# Shaping a Minibinder for Acyl Carrier Protein

The target is a bacterial acyl carrier protein, from a family that ferries growing acyl chains between enzymes. The site spans helices and adjoining loops, mixing hydrophobic side chains with serines and acidic residues.

Target sequence: MSHQSESEEHALTDKETIVKELKKVLVEDLFVSIPEGEIKLEDSIASDLGVDSVGLIELVTILEEKYGIEISSDEAASENLRTLDRLSSLVLAKIAARGDEPVVSESRG

Starting binder, 87 residues: SNEEERLKREIREKHEEIVELLREYEAASPEEEPRIARKIQEVLLEIFELIEELKEEGDEEEVEEIEEEPEFLANLLEAYKIVRKFQ

Folding the sequences together gives this model.
Amino acid sequence: MSHQSESEEHALTDKETIVKELKKVLVEDLFVSIPEGEIKLEDSIASDLGVDSVGLIELVTILEEKYGIEISSDEAASENLRTLDRLSSLVLAKIAARGDEPVVSESRG
Amino acid sequence: SNEEERLKREIREKHEEIVELLREYEAASPEEEPRIARKIQEVLLEIFELIEELKEEGDEEEVEEIEEEPEFLANLLEAYKIVRKFQ
Repeated sequence: MSHQSESEEHALTDKETIVKELKKVLVEDLFVSIPEGEIKLEDSIASDLGVDSVGLIELVTILEEKYGIEISSDEAASENLRTLDRLSSLVLAKIAARGDEPVVSESRG
Repeated sequence: SNEEERLKREIREKHEEIVELLREYEAASPEEEPRIARKIQEVLLEIFELIEELKEEGDEEEVEEIEEEPEFLANLLEAYKIVRKFQ
């Protein structure tokens, strides 16, 4: 019974949306060989999806641009990049800290 | 495995160079920053090439071992952002 969390989804970008977008980035921009629909929230981005340090750096950069957020080196040093679950939670938290809606297109003005 | 050990050692040495260059960058004047950023770029590209070689020579566990070392990803990310600033 998950009744109370859904009202927050109405007001802001939710984690499920971010997870879907992350899977798309992994497949389309980082060329992960696992089909988008088969990528799981608990998959390790490095060991299960085969993304090395170069790919993780590129992933962070893509997400910063996509959502207009900044992921610091300290945040990258934590467990935040281990799985899609953790990374999507970080992205959601960074968006909420800005008080803005996600920027889903080019952020250069 | 001799090749894998050499590659891991080289990656660790280049990572230490990145740490030193990040310290130099942090202390640098604005006039010095572009020169230091170019040095960071050179070392960062060498690390990327060494990681690719390790992926081809070893298995995923060897690459994972290096990438799980403390601060490795964080330092490379910080270095990458500096390089991009001066691209």

All structures and binding effects here are computed predictions, not measurements. Each round mutates the parent sequence, meaning the best design so far.

## Round 1: E60F

Binder Glu60, on helix 3, makes no lasting target contact. What does E60F do?

Prediction: Modelled binding is improved, and E60F is kept. Phe60 lies against target Ala46, Gly50 and Val51, probably burying surface that glutamate leaves exposed.

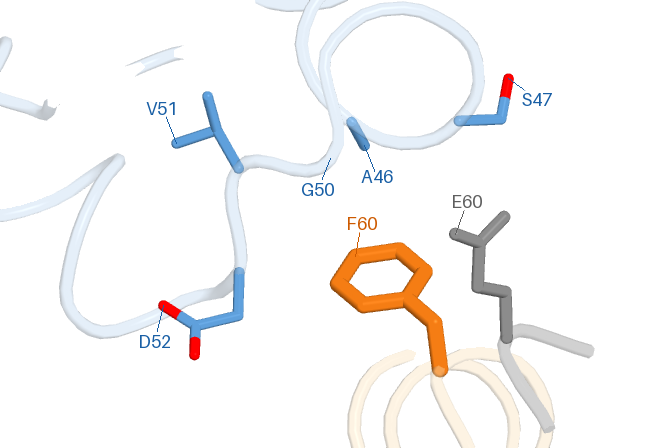
E60F near target Ala46, Gly50 and Val51, with the old side chain gray, the new one orange and target residues blue. Only one of the repeated predictions is pictured each time, with dashes for its possible hydrogen bonds; the discussion ignores those that don't recur across predictions.

## Round 2: E78Q

Binder Glu78, on helix 4, grazes target Ser73. What if E78Q removes its charge?

Prediction: Computed binding is reduced, so the parent sequence stays. Gln78 rests more fully on Ser73, which does not explain the loss.

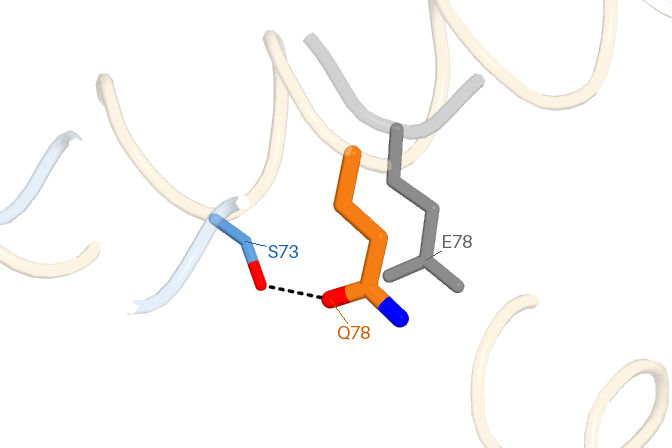
E78Q beside target Ser73.

## Round 3: L76K/Y80F

On helix 4, binder Leu76 touches target Ile57, and binder Tyr80 covers target Ile57 and Thr61. How does L76K/Y80F fare?

Prediction: Expected binding is greatly reduced, and both mutations are dropped. Lys76 hydrogen-bonds to target Ser53 but leaves Ile57, as does binder Phe48, while Phe80 loses Thr61. Uncovering hydrophobic surface is a plausible cause.

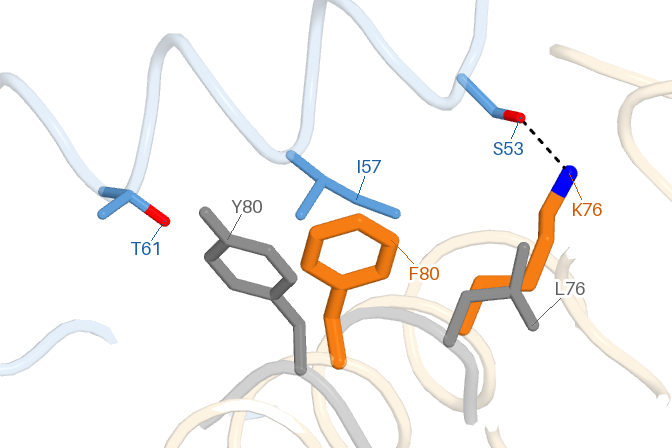
L76K/Y80F with target Ser53, Ile57 and Thr61.

## Round 4: A27K/F60E

Binder Ala27, on helix 1, has no stable partner, while binder Phe60 covers target Ala46, Gly50 and Val51. What follows from A27K/F60E?

Prediction: The pair reduces predicted binding and is discarded. Neither new residue engages the target. Undoing round 1 is probably explanation enough.

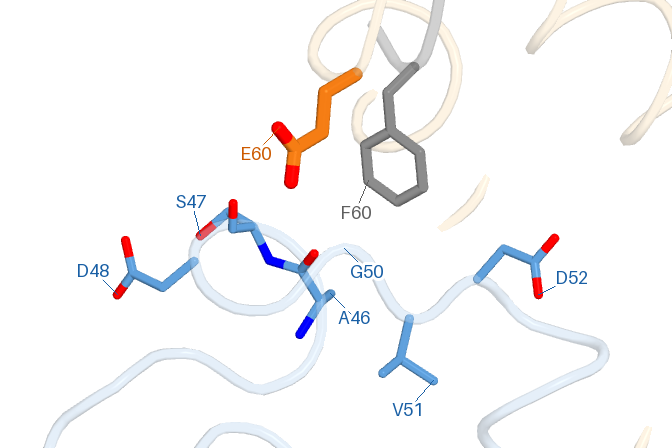
F60E near target Ala46, Gly50 and Val51.

## Round 5: F48D/F60Y

Binder Phe48, on helix 2, sits against target Val54 and Ile57, and binder Phe60 against target Ala46, Gly50 and Val51. What about F48D/F60Y?

Prediction: Modelled binding is sharply reduced, so neither is kept. Asp48 retains only Val54, and Tyr60 only Gly50. Lost nonpolar contact and added negative charge near an acidic target may both contribute.

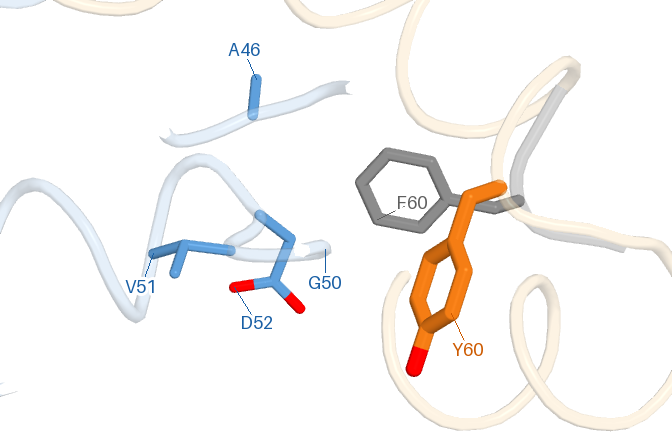
F60Y near target Ala46, Gly50 and Val51.

## Round 6: F60T

What happens when F60T swaps the binder's ring over target Ala46, Gly50 and Val51 for a small, branched side chain?

Prediction: Computed binding is reduced, and Phe60 stays. Thr60 holds no lasting contact and seems too short to reach.

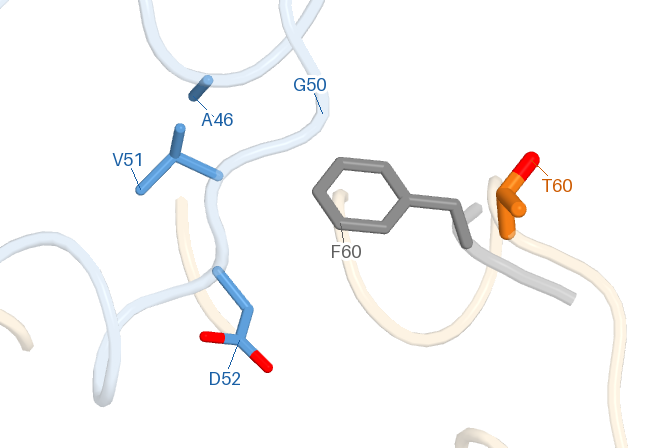
F60T near target Ala46, Gly50 and Val51.

## Round 7: E64L/R84Q

Binder Glu64, on helix 3, brushes target Ala46 and Ser47. Binder Arg84, on helix 4, touches target Thr61 and forms salt bridges with target Glu64 and Glu65. Where does E64L/R84Q lead?

Prediction: Expected binding is improved, and both mutations join the parent sequence. Leu64 settles onto Ala46 and Ser47, while Gln84 loses the bridges and only skims Thr61. The leucine's packing may outweigh that loss, though neither mutation is tested alone.

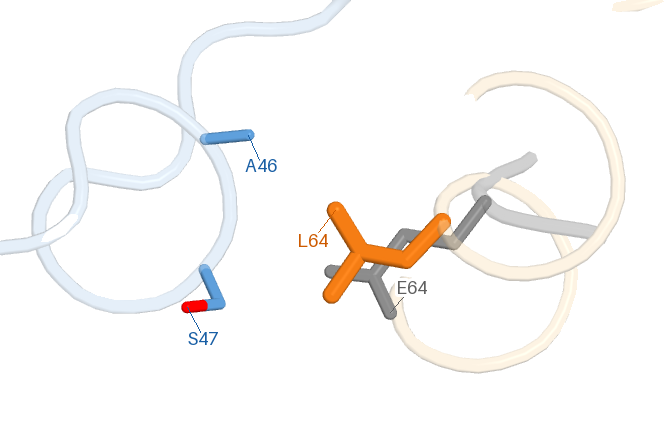
E64L beside target Ala46 and Ser47.

## Round 8: F60H/L64F

Binder Phe60 now meets target Gly50, Val51 and Asp52, and binder Leu64 meets target Ala46 and Ser47. What does F60H/L64F bring?

Prediction: Modelled binding is reduced, and the pair is dropped. Neither ring keeps a stable contact, suggesting that an aromatic side chain alone does not ensure a fit here.

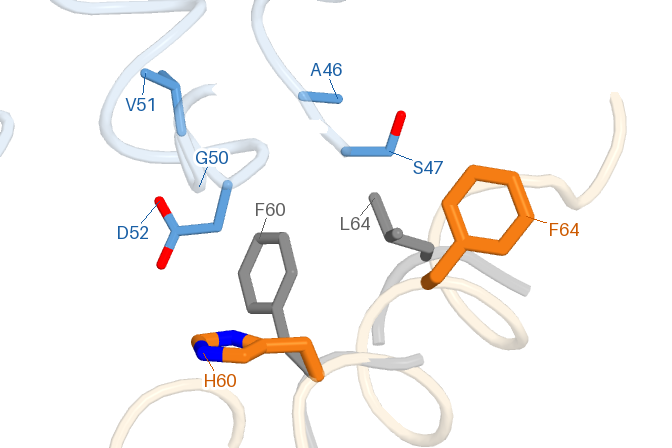
F60H/L64F with target Ala46, Ser47, Gly50, Val51 and Asp52.

## Round 9: H15R

Binder His15, on helix 1, has no regular target partner. Does H15R matter?

Prediction: Computed binding is essentially unchanged, so His15 stays. Arg15 also makes no lasting contact, and its charge is probably too distant to count.

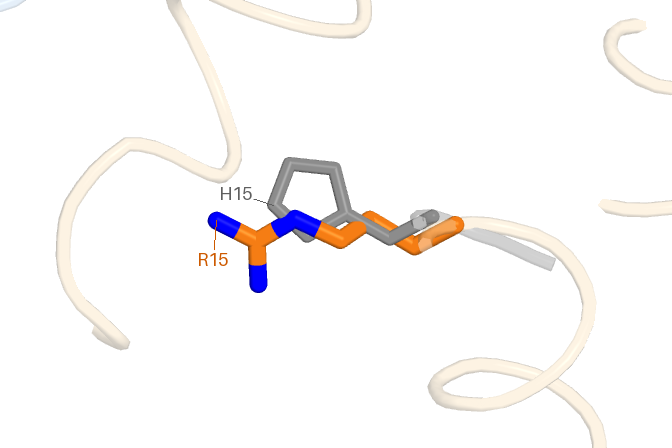
H15R, with no target residue near enough to draw.

## Round 10: E67R/E78S

Binder Glu67, on helix 3, lies against target Asp52 and Ser53, hydrogen-bonding to that serine's backbone and side chain. Binder Glu78 now hydrogen-bonds to target Ser73. How does E67R/E78S compare?

Prediction: Expected binding is greatly reduced, and the parent sequence stands. Ser78 keeps its bond, but Arg67 touches only target Leu56. Losing the Ser53 bonds is the likeliest cause.

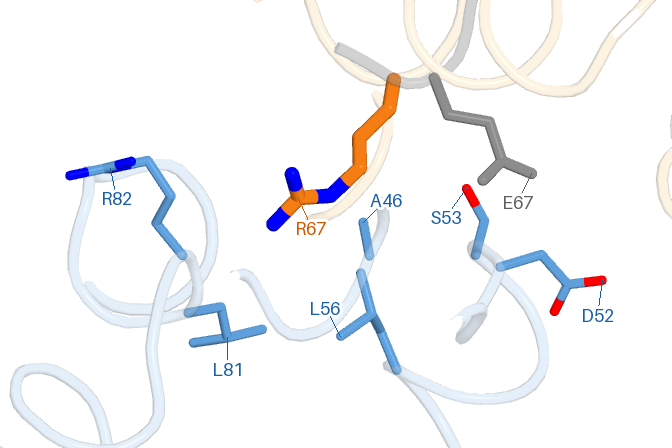
E67R near target Asp52, Ser53 and Leu56.

## Round 11: E67Q/L73A

Binder Glu67 bonds to target Ser53, while binder Leu73, on helix 4, contacts target Ser53 and Leu56. What comes of E67Q/L73A?

Prediction: Together they reduce predicted binding and are discarded. Gln67 hydrogen-bonds to the backbone of target Val51 and Ser53, but Ala73 scarcely reaches its partners, and binder Tyr80 loses target Thr61. The small alanine may leave a gap.

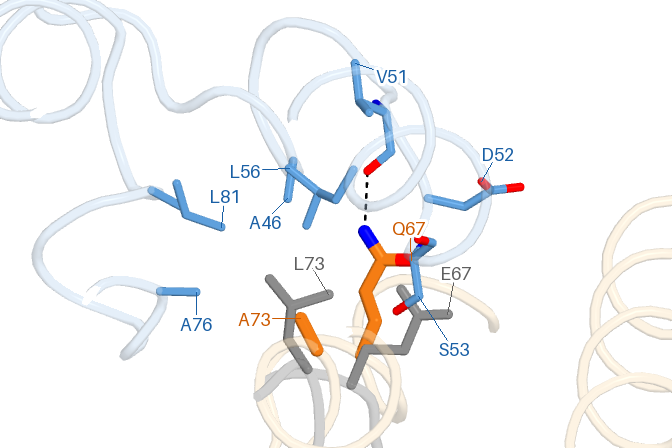
E67Q/L73A with target Val51, Asp52, Ser53 and Leu56.

## Round 12: F48H/E52D

On helix 2, binder Phe48 covers target Val54 and Ile57, and binder Glu52 sits near the like-charged target Asp52. What is the effect of F48H/E52D?

Prediction: Modelled binding is about unchanged, and neither is adopted. His48 keeps only Val54, the like charges remain close, and binder Glu78 loses its bond to target Ser73. Histidine's ring may partly stand in for phenylalanine.

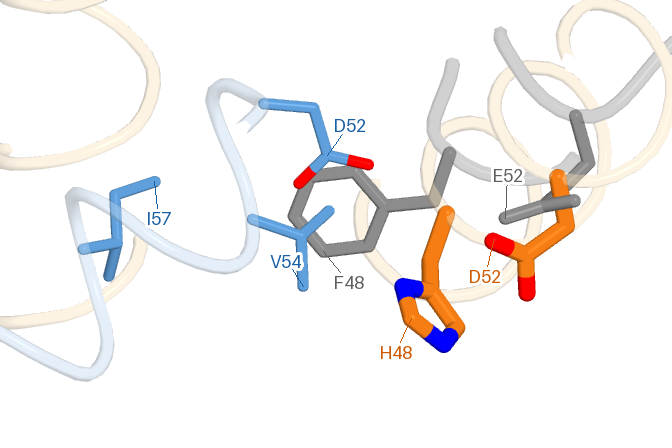
F48H/E52D with target Asp52, Val54 and Ile57.

## Round 13: L64K/L73I

Binder Leu64 rests on target Ala46 and Ser47, and binder Leu73 on target Ser53 and Leu56. What should we expect from L64K/L73I?

Prediction: Computed binding is strongly reduced, so both leucines stay. Lys64 keeps only Ser47, while Ile73 retains both partners. Lost hydrophobic cover at Ala46 may be responsible, though isoleucine's branching could also matter.

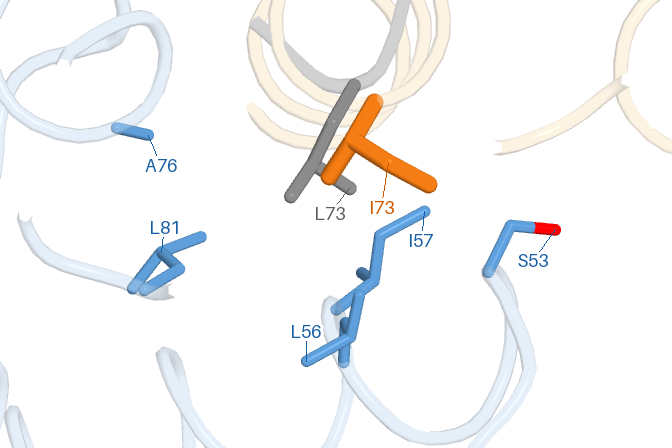
L73I near target Ser53, Leu56 and Ile57.

## Round 14: L73F/E78Q

Binder Leu73 touches target Ser53 and Leu56, and binder Glu78 hydrogen-bonds to target Ser73. How does L73F/E78Q turn out?

Prediction: Expected binding is improved, and both are carried forward. Phe73 adds target Ile57, Ala76 and Leu81 to its contacts, while Gln78 merely grazes Ser73 and binder Leu77 leaves Ile57. Since E78Q alone is unfavorable in round 2, the gain probably comes from the ring filling a hydrophobic pocket.

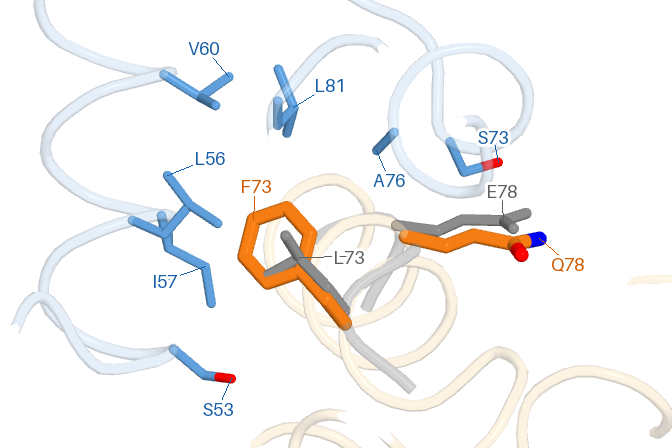
L73F/E78Q with target Leu56, Ile57, Ser73, Ala76 and Leu81.

## Round 15: K55S/F73Y

Binder Lys55, on helix 2, forms a salt bridge with target Asp52, and binder Phe73 occupies the pocket around target Leu56. What does K55S/F73Y do?

Prediction: Modelled binding is greatly reduced, and the pair is rejected. Ser55 loses the bridge. Tyr73 keeps the pocket contacts and hydrogen-bonds to the Leu56 backbone, while binder Ile51 and Phe72 gain target Val54 and Ser53, respectively. The missing bridge, the cost of burying a hydroxyl, or both could be responsible.

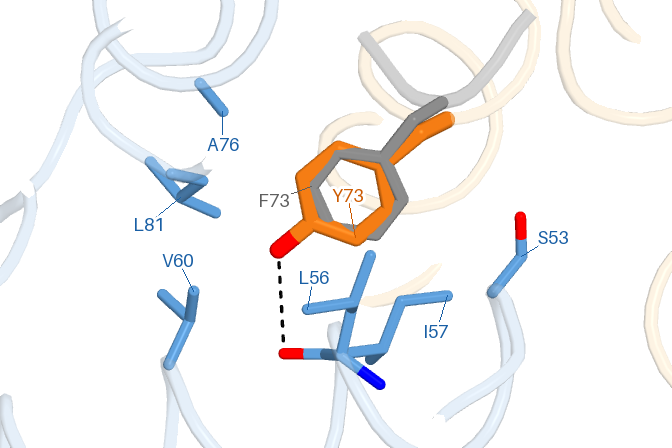
F73Y among target Leu56, Ile57, Ala76 and Leu81.

## Round 16: E67Q

Binder Glu67 still touches target Asp52 and hydrogen-bonds to target Ser53. What does E67Q do alone?

Prediction: It leaves computed binding roughly unchanged, so Glu67 stays. Gln67 preserves those contacts and bonds to the target Val51 backbone, while binder Leu77 regains target Ile57. Hydrogen bonding seems to matter more than charge here, which points to L73A as the liability in round 11.

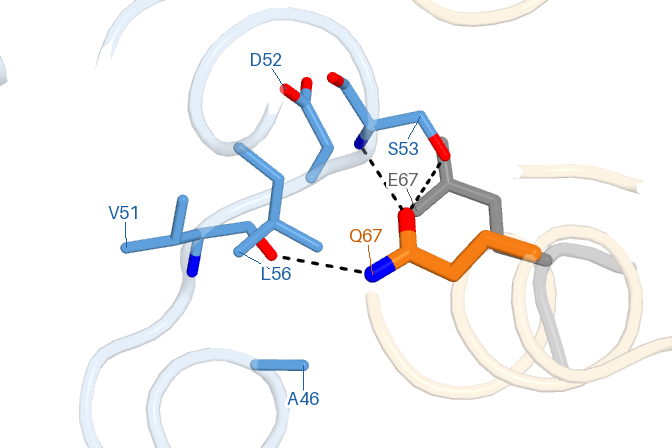
E67Q beside target Val51, Asp52 and Ser53.

## Round 17: L64K/E71V

Binder Leu64 covers target Ala46 and Ser47, and binder Glu71, in a loop, brushes target Ala77. What results from L64K/E71V?

Prediction: Expected binding is sharply reduced, and neither is kept. Lys64 only skims Ser47, Val71 has no stable contact, and binder Ile51 and Phe60 lose target Asp52. The parallel with round 13 implicates lysine without isolating it.

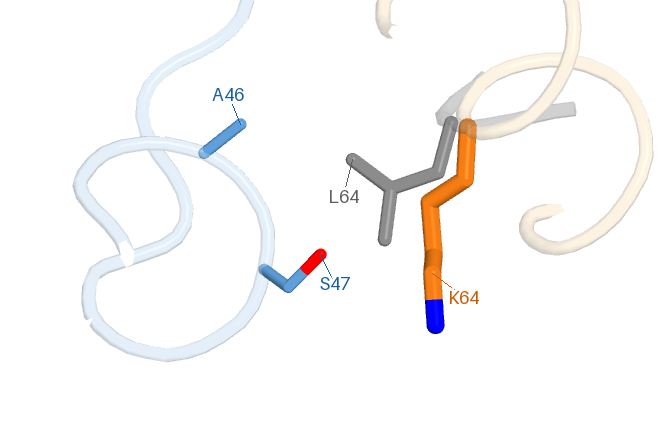
L64K beside target Ala46 and Ser47.

## What this target wants

The best design comes from round 14 and carries E60F/E64L/L73F/E78Q/R84Q. Its predicted binding is greatly improved over the start, and its interface is modelled with confidence.

Final sequence: SNEEERLKREIREKHEEIVELLREYEAASPEEEPRIARKIQEVLLEIFELIEELKEEGDFEEVLEIEEEPEFFANLLQAYKIVQKFQ

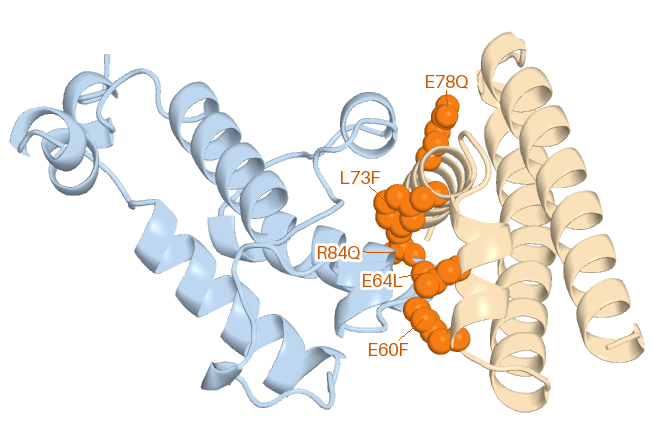
The final complex, with the target pale blue, the binder pale orange and side chains that differ from the start as orange spheres.

The predictions favor well-fitted hydrophobic side chains on the binder: Phe60 on the target loop from Gly50 to Asp52, Leu64 on target Ala46 and Ser47, and Phe73 among target Leu56, Ile57, Ala76 and Leu81. The evidence is most direct for Phe60. Binder Phe48, Leu77 and Tyr80 extend this cover across target Val54, Ile57 and Val60.

Among polar contacts, they favor glutamate or glutamine at binder position 67, hydrogen-bonded to target Ser53. The best design also keeps salt bridges from binder Lys55 to target Asp52 and from the untested binder Lys81 to target Glu64.

The predictions disfavor glutamate or threonine at binder position 60. Paired mutations, which are less conclusive, also argue against Asp48, Ser55, Lys64, Arg67, Ala73, Tyr73 and Lys76 in the binder. Although the target is acidic, no round that introduces lysine or arginine improves predicted binding, so local fit appears to count for more than overall charge.